The binder covers a largely hydrophobic, partly helical surface of DNA polymerase subunit beta from Actinomycetes, with charged residues around its edges. It is an antibody Fv, numbered sequentially along each chain shown. All structures and binding effects described here come from computer prediction, not from experiment.

The target sequence, possibly a single domain of the protein, is: MTLDDVRLHREEIIALGHRFGVRNVRVFGSVARREATASSDLDLLIDVEPGHGYFDMAAFALAVEDLLGVFTQVATEGGLKLRIRDRVLTEAVPV

The starting design is: VH: QVQLTESGPGLVAPSQSLSITCTVSGFSVSKYGVHWVRQPPGKGLEWLVVIAYDDVIFYNSALKSRLSISKDNSKSQVFLKMNSLQTDDTAMYYCARMLYIDYWGQGTTLTVSS VL: DIELTQSPATLSVTPGDSVSLSCRASQSVGEYLHWYQQKSHESPRLLIKYASTLDSGIPSRFSGSGSGTDFTLSINSVETEDFGMYFCQQTYLDTITFGGGTKLEIK

Predicted starting complex, target first:
Amino acid sequence: MTLDDVRLHREEIIALGHRFGVRNVRVFGSVARREATASSDLDLLIDVEPGHGYFDMAAFALAVEDLLGVFTQVATEGGLKLRIRDRVLTEAVPV
Amino acid sequence: QVQLTESGPGLVAPSQSLSITCTVSGFSVSKYGVHWVRQPPGKGLEWLVVIAYDDVIFYNSALKSRLSISKDNSKSQVFLKMNSLQTDDTAMYYCARMLYIDYWGQGTTLTVSS
Amino acid sequence: DIELTQSPATLSVTPGDSVSLSCRASQSVGEYLHWYQQKSHESPRLLIKYASTLDSGIPSRFSGSGSGTDFTLSINSVETEDFGMYFCQQTYLDTITFGGGTKLEIK
């Protein structure tokens, strides 16, 4: 899964975000760095709207996985480990 | 092929503790969350607890004080412990995958009786 | 806790009938409602996720509708293999509950 492949589904991913209370969907990790292999996960950095929680994030991740056929993990800025937070925020690009 | 298999003691005396194990194959517990759900004989389903892929845990609030859950990623196992068993804890205990549960184990029967 | 109330408790029908099963939530759960079938002596099986999305391999005679507090599972032309228990489940606000179930039985 390449960054360009993910971006072909940009509108669908954003719509899934609105459905589950997720906004500001960004890509990070190997897909964002254009280093992804066939076995690479898709890593998304997101914001969660008020009144939404962990199960909304999980539902969004599963919906994107169903759409793209690639295991998808999501994180918030606060959920990132301190060690990697600055790198992730620097490399993250909008879907 | 995704499989979940429960193993437990079968029969336990009142006031004792339950320990049951869910062994999974066909997926990683480091990528998918696992639930415990029980069903008393002839009755409906009651959710107990979930451990998410990243070790975040959510409990049925009515049972939280008696439950603990853990996992061992290297053994592909999830462990449920329930304390202070009573006869109304008699049920089929299932482990299951994901929020909307796409795969269920076969279940293991727990009978709590003197 | 979000309480799910299923009705009717028992529904007796003849194969070929079309039926609707109700699940009502004590507060809005949005679309976070899922339906399961459980046949005698079997584990439950997922039928519908997120109110209306049919799970892979489920016959098209099953459909789901609703959002918020009122949800319906419909079976168009019941087959003999459809008899059993049906449960709804909500997964809203980091909580999970099941409804009490509806027994679909042969008349």

Each candidate is made from the best design so far, called the parent, and compared with it.

## Heavy-chain 54 and light-chain 91

Does heavy-chain Asp54Glu/light-chain Thr91Ser disrupt the predicted association with the target? Yes, it weakens it, and the parent stays.

Heavy-chain Asp54 hydrogen-bonds to target Tyr54 and rests against it, whereas the longer glutamate only grazes it. Light-chain 91 skims target Phe55 either way, but light-chain Asp94 loses its hold on target Gly53 and Tyr54. The extra length may spoil a close fit, though either edit could be responsible.

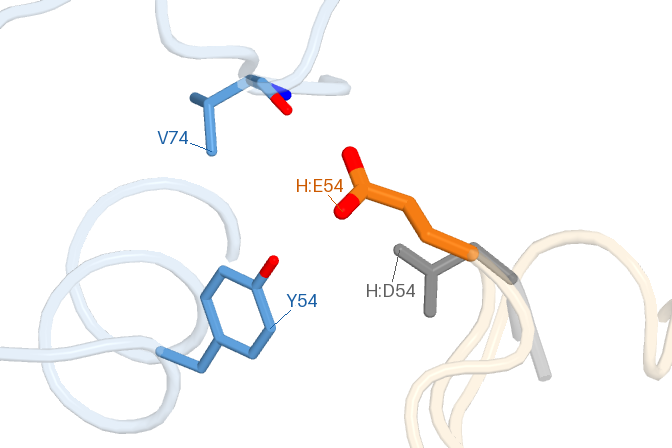
Heavy-chain Asp54Glu near target Tyr54 and Val74, with the old side chain gray, the new one orange and the target's residues blue. Only one of the repeated predictions is pictured each time, with dashes for its possible hydrogen bonds; the discussion ignores those that don't recur across predictions.

## Heavy-chain 52 and light-chain 92

Relative to the parent, is heavy-chain Ala52Ile/light-chain Tyr92Trp predicted to bind more tightly or more loosely? Far more loosely, and both edits are dropped.

Heavy-chain Ala52 sits against target Tyr54, while light-chain Tyr92 has no lasting contact. The candidate yields no reliable pose, so crowding by the bulkier side chains is only a guess.

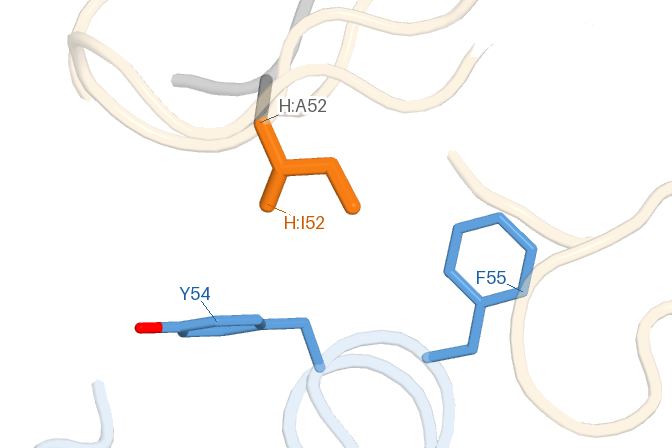
Heavy-chain Ala52Ile with target Tyr54 and Phe55.

## Heavy-chain 31 and light-chain 93

Does heavy-chain Lys31Arg/light-chain Leu93Gly raise, lower or preserve predicted binding? It lowers it sharply, so the parent stands.

Heavy-chain Lys31 forms a salt bridge with target Asp41 and lies against target Phe71; light-chain Leu93 brushes target Gly51. Arginine keeps the charge but changes shape, and glycine may loosen CDR-L3. With no dependable pose, we cannot tell which matters.

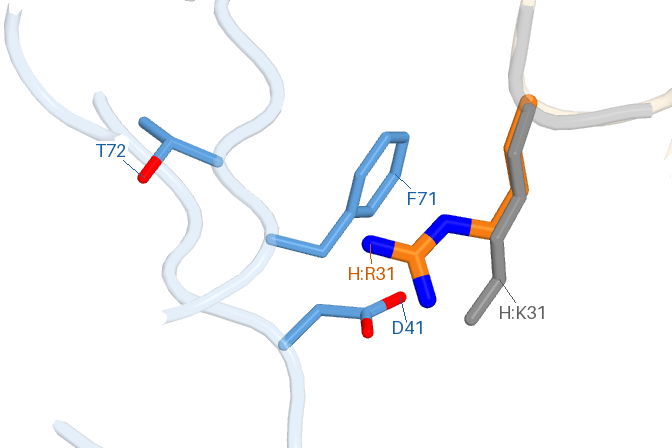
Heavy-chain Lys31Arg, laid onto the parent's pose, with target Asp41, Phe71 and Thr72.

## Light-chain 30

Does light-chain Gly30Arg leave predicted binding unchanged? No, it goes up, and this candidate becomes the parent.

The glycine in CDR-L1 makes no stable contact. Arginine reaches across to form a salt bridge with target Asp56 and hydrogen bonds to target His52 and the backbone of target Arg19. Its long, positively charged side chain apparently finds partners that were out of reach.

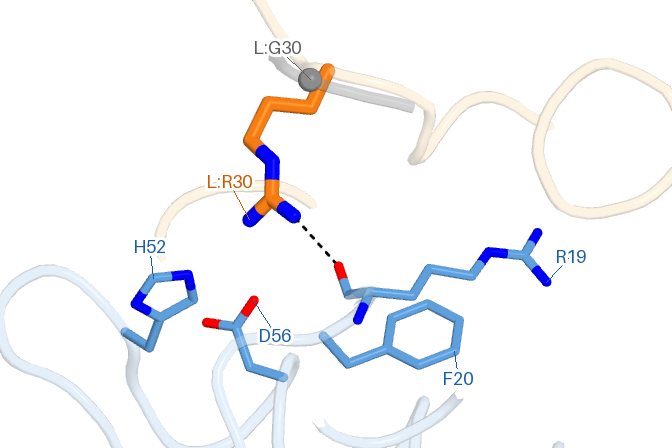
Light-chain Gly30Arg with target Arg19, Phe20, His52 and Asp56.

## Heavy-chain 56 and light-chain 32

How does heavy-chain Val56Ile/light-chain Tyr32Phe change predicted affinity? It probably lowers it, and neither edit is kept.

Isoleucine contacts target Tyr54 as valine does, and heavy-chain Tyr53 newly meets target Gln73. Light-chain Phe32 still lies against target Phe20 and Asp56, but has no hydroxyl to hydrogen-bond to the aspartate. That missing bond is a plausible cause, though it is not tested alone.

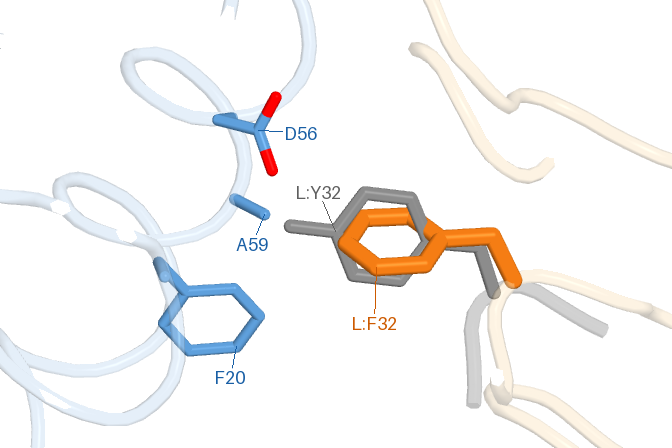
Light-chain Tyr32Phe with target Phe20, Asp56 and Ala59.

## Heavy-chain 33 and light-chain 53

Is heavy-chain Gly33Met/light-chain Thr53Glu expected to disrupt association? No, it promotes it, and both edits carry forward.

Neither original residue holds the target steadily. Heavy-chain Met33 now lightly touches target Tyr54 and Ala58, light-chain Glu53 forms a salt bridge with target Arg19, and heavy-chain Leu99 gains contact with target Ala59. Fuller packing and paired charges could both contribute.

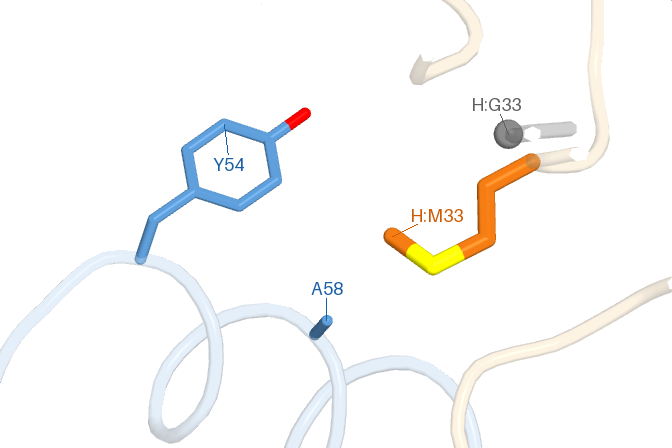
Heavy-chain Gly33Met with target Tyr54 and Ala58.

## Light-chain 31

Is light-chain Glu31Lys modelled as a tighter or a looser binder than its parent? Looser, so the glutamate stays.

Light-chain Glu31 lies along target Arg19 and forms a salt bridge with it. Lysine keeps no steady contact, presumably because like charges repel. Its neighbor, light-chain Arg30, also loses its links to target Asp56 and the Arg19 backbone, and heavy-chain Leu99 leaves target Ala59.

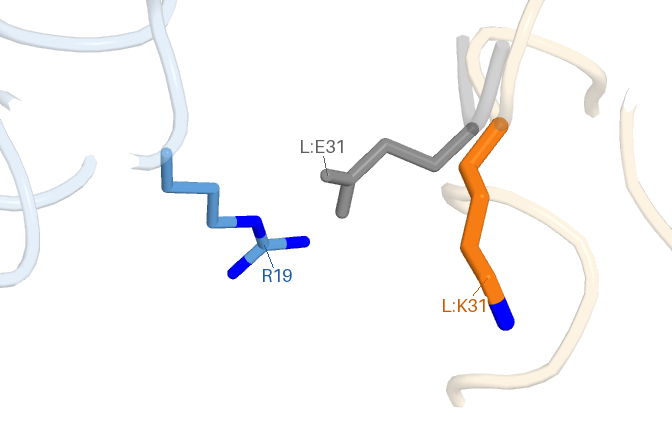
Light-chain Glu31Lys with target Arg19.

## Heavy-chain 99

Would heavy-chain Leu99Lys raise, lower or preserve computed binding? It lowers it greatly and is discarded.

This CDR-H3 leucine nestles against target Phe55 and Ala59. The lysine candidate has no trustworthy pose, but burying a charge among nonpolar side chains is costly, which is the likely reason.

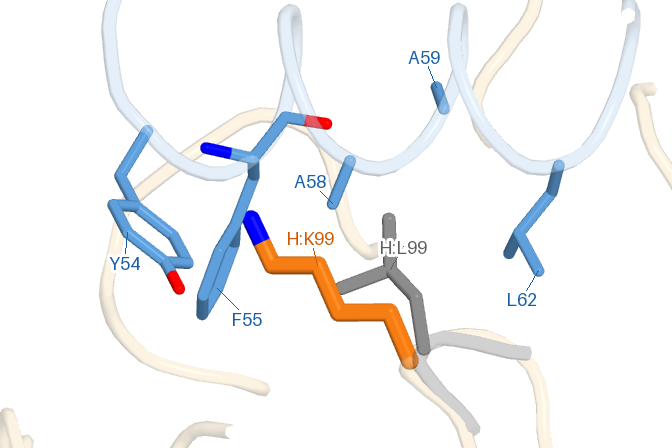
Heavy-chain Leu99Lys, laid onto the parent's pose, with target Tyr54, Phe55, Ala58, Ala59 and Leu62.

## Heavy-chain 56 and light-chain 95

Is predicted binding unchanged by heavy-chain Val56Leu/light-chain Thr95Ser? No, it falls steeply, and the parent remains.

The edited positions behave much as before, with heavy-chain 56 against target Tyr54 and light-chain 95 grazing target Phe55. However, light-chain Asp94 loses its packing against target Gly53 and Tyr54 and its hydrogen bond to the Tyr54 backbone. Conservative edits can apparently unsettle a neighbor, though the contacts hardly explain so large a fall.

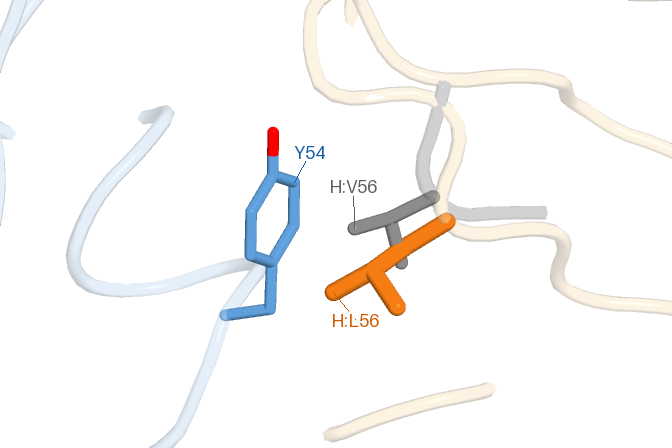
Heavy-chain Val56Leu with target Tyr54.

## Heavy-chain 58 and light-chain 94

What does heavy-chain Phe58Tyr/light-chain Asp94Arg do to predicted affinity? It probably lowers it a great deal, and both edits are dropped.

Heavy-chain Phe58 lies against target Tyr54 and Phe55, while light-chain Asp94 hydrogen-bonds to their backbone. No credible pose emerges for the candidate. Arginine cannot accept hydrogen bonds as aspartate does, and the added hydroxyl may be unwelcome among the rings, so either could be the cause.

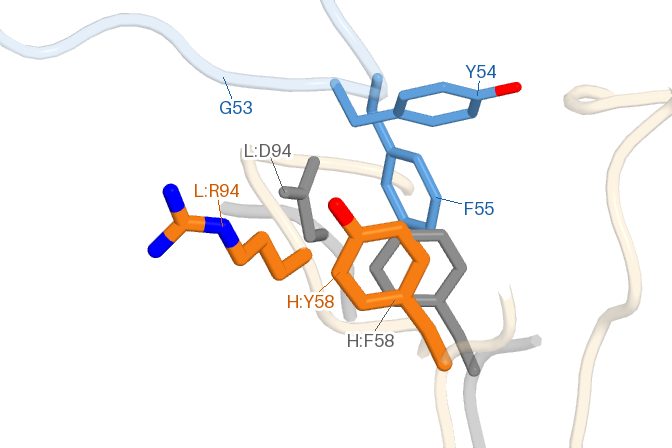
Light-chain Asp94Arg and heavy-chain Phe58Tyr with target Gly53, Tyr54 and Phe55.

## Heavy-chain 32 and 100

Does heavy-chain Tyr32Ser/Tyr100Thr disrupt the modelled association? No, it strengthens it, giving us a new parent.

Heavy-chain Tyr32 hydrogen-bonds to target Glu65 and touches target Phe71, and heavy-chain Tyr100 rests on target Leu62. The smaller replacements give all this up, and light-chain Asp94 now sits near the like charge of target Asp56. The contacts do not explain the gain.

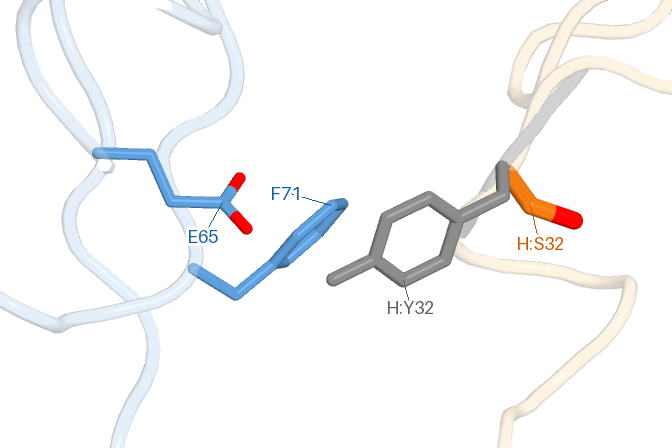
Heavy-chain Tyr32Ser with target Glu65 and Phe71.

## Heavy-chain 31 alone

Compared with the parent, is heavy-chain Lys31Thr predicted to be tighter or looser? Looser, so the lysine is retained.

Short, neutral threonine keeps neither the salt bridge to target Asp41 nor the contact with target Phe71. Heavy-chain Met33 picks up target Phe55, but light-chain Tyr32 slips off target Phe20. Lysine's combination of reach and charge seems to suit this site.

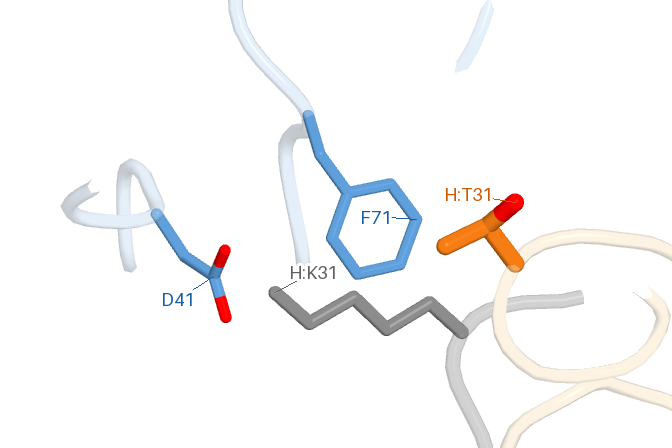
Heavy-chain Lys31Thr with target Asp41 and Phe71.

## Heavy-chain 31 and light-chain 50

Is heavy-chain Lys31Trp/light-chain Tyr50Val expected to raise, lower or preserve binding? It lowers it markedly, and the parent stays.

The pose shifts, with the tryptophan leaving lysine's partners for target Phe28, Gln73, Ala75, Leu80 and Ile84. Light-chain Val50 still meets target Phe20. Despite fresh heavy-chain contacts, heavy-chain Met98 loses target Leu62, heavy-chain Leu99 loses target Ala59, and light-chain Arg30 loses its bond to target His52. The new patch seems poor compensation for the displaced interface.

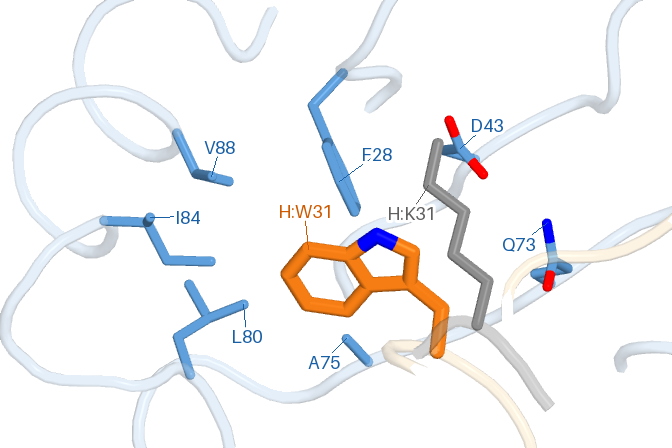
Heavy-chain Lys31Trp, with the parent laid onto the new pose, near target Phe28, Gln73, Ala75, Leu80 and Ile84.

## Heavy-chain 99 and light-chain 32

Does heavy-chain Leu99Val/light-chain Tyr32Val leave computed binding unchanged? No, it goes down, and neither edit survives.

Heavy-chain Val99 keeps target Phe55 but misses target Ala58 and Ala59, which leucine reaches. Light-chain Val32 gives up tyrosine's contacts with target Phe20 and Asp56, and light-chain Glu31 loses its salt bridge. Heavy-chain Met33 gains some packing, but the valines may simply be too short.

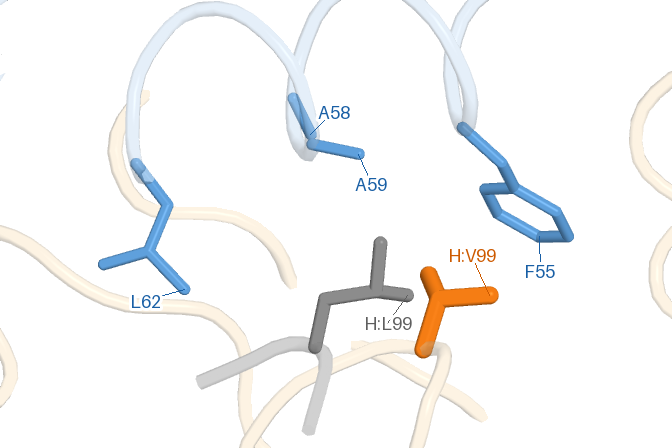
Heavy-chain Leu99Val with target Phe55, Ala58, Ala59 and Leu62.

## Heavy-chain 54 alone

How does heavy-chain Asp54Tyr alter predicted affinity? It probably reduces it, so the aspartate remains.

The new ring abandons aspartate's hydrogen bond and packing with target Tyr54, and only brushes target Gln73 and Val74. Heavy-chain Tyr53 takes up contact with target Tyr54, apparently without making up the loss. Together with the earlier glutamate, this suggests the site prefers a short hydrogen-bond acceptor.

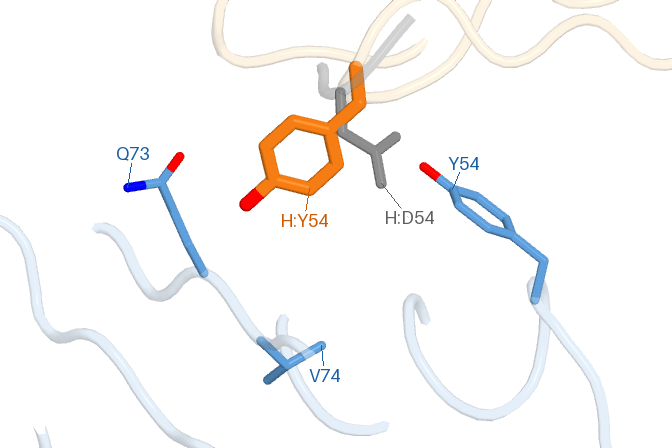
Heavy-chain Asp54Tyr with target Tyr54, Gln73 and Val74.

## Heavy-chain 53 and light-chain 93

Is association predicted to suffer from heavy-chain Tyr53Trp/light-chain Leu93Asn? No, it improves, and this candidate becomes the parent.

Heavy-chain Tyr53 has no persistent contact, whereas tryptophan spreads across target Ala58, Leu62 and Phe71. Light-chain Asn93 gives up a faint touch on target Gly51, and light-chain Tyr50 gains target Arg19. Covering a nonpolar patch with a broad ring is the likelier explanation, although the edits are not separated.

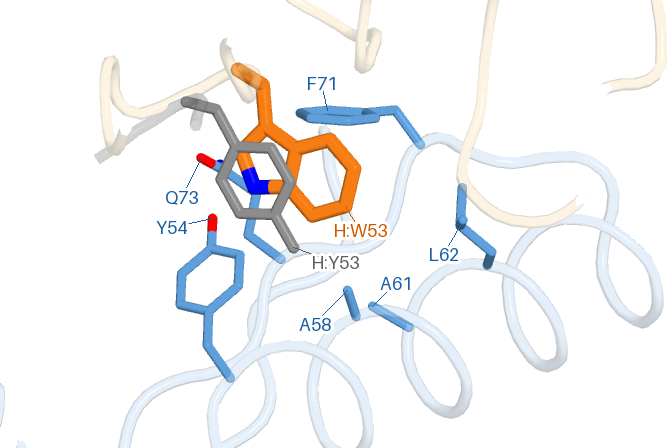
Heavy-chain Tyr53Trp with target Tyr54, Ala58, Ala61, Leu62, Phe71 and Gln73.

## Heavy-chain 30 and 54

Should heavy-chain Ser30Asp/Asp54Tyr give a tighter or a looser binder than the parent? The prediction is looser, and both edits are dropped.

Heavy-chain Asp30 loses serine's light touch on target Phe71. The new tyrosine again gives up target Tyr54, merely skimming target Gln73, Val74 and Ala75. Heavy-chain Trp53 trades target Phe71 for target Tyr54. The result fits the earlier cost of Asp54Tyr alone.

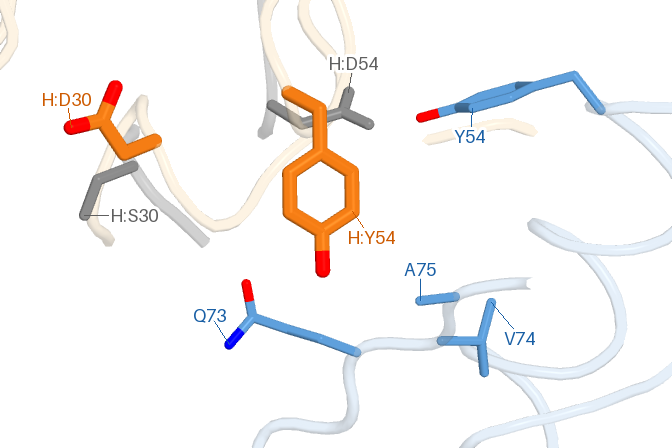
Heavy-chain Asp54Tyr and Ser30Asp with target Tyr54, Gln73, Val74 and Ala75.

## Light-chain 53 and 95

Does light-chain Glu53Lys/Thr95Glu raise, lower or preserve modelled binding? It lowers it, so the parent stands.

Light-chain Lys53 forfeits the salt bridge to target Arg19 and only grazes target Asp66, while light-chain Tyr50 also leaves that arginine. Light-chain 95 still skims target Phe55, but light-chain Asp94 loses target Gly53 and its bond to the Tyr54 backbone. Both the charge reversal and the disturbed CDR-L3 may contribute.

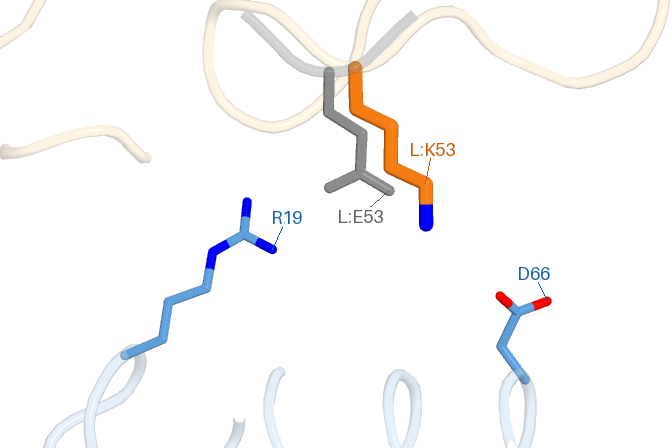
Light-chain Glu53Lys with target Arg19 and Asp66.

## What this target wants

The best design overall carries heavy-chain Tyr32Ser/Gly33Met/Tyr53Trp/Tyr100Thr and light-chain Gly30Arg/Thr53Glu/Leu93Asn. It is predicted to bind far better than the start, with a confidently modelled interface.

Its sequence is: VH: QVQLTESGPGLVAPSQSLSITCTVSGFSVSKSMVHWVRQPPGKGLEWLVVIAWDDVIFYNSALKSRLSISKDNSKSQVFLKMNSLQTDDTAMYYCARMLTIDYWGQGTTLTVSS VL: DIELTQSPATLSVTPGDSVSLSCRASQSVREYLHWYQQKSHESPRLLIKYASELDSGIPSRFSGSGSGTDFTLSINSVETEDFGMYFCQQTYNDTITFGGGTKLEIK

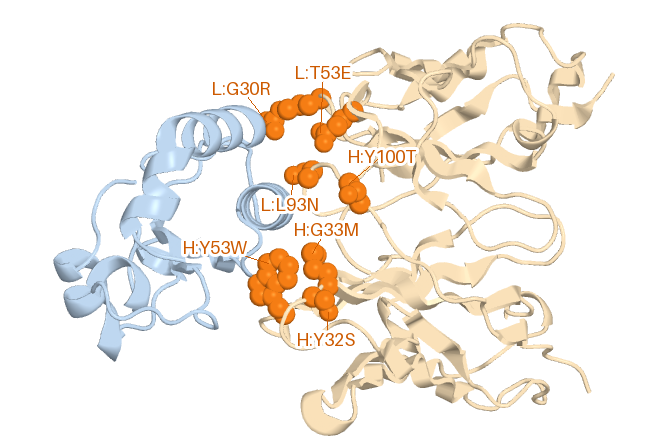
The final complex, with the target pale blue, the binder pale orange and the side chains that differ from the start as orange spheres.

The predictions favor a closely fitted hydrophobic core. Heavy-chain Val50, Ala52, Val56, Phe58 and Leu99, with light-chain Ile96, surround target Tyr54 and Phe55. Heavy-chain Met33, Trp53 and Met98 cover the adjoining patch of target Ala58, Leu62 and Phe71.

Around that core, they favor precise polar partners. These are a short aspartate at heavy-chain 54 for target Tyr54, another at light-chain 94 for the backbone of target Tyr54 and Phe55, and tyrosine at light-chain 32 for target Phe20 and Asp56. Opposite charges complete the rim: heavy-chain Lys31 for target Asp41, light-chain Arg30 for target Asp56, and light-chain Glu53 for target Arg19. Glutamate is also preferred to lysine at light-chain 31, although it has no steady contact in the final model.

The predictions argue against a charge at heavy-chain 99, larger side chains at heavy-chain 54, replacing heavy-chain Lys31, and lysines facing target Arg19. They also suggest caution with edits that loosen light-chain Asp94. The improved candidates mostly put idle positions to work while leaving these anchors in place, though the gain from shrinking heavy-chain Tyr32 and Tyr100 together shows that not every contact needs keeping.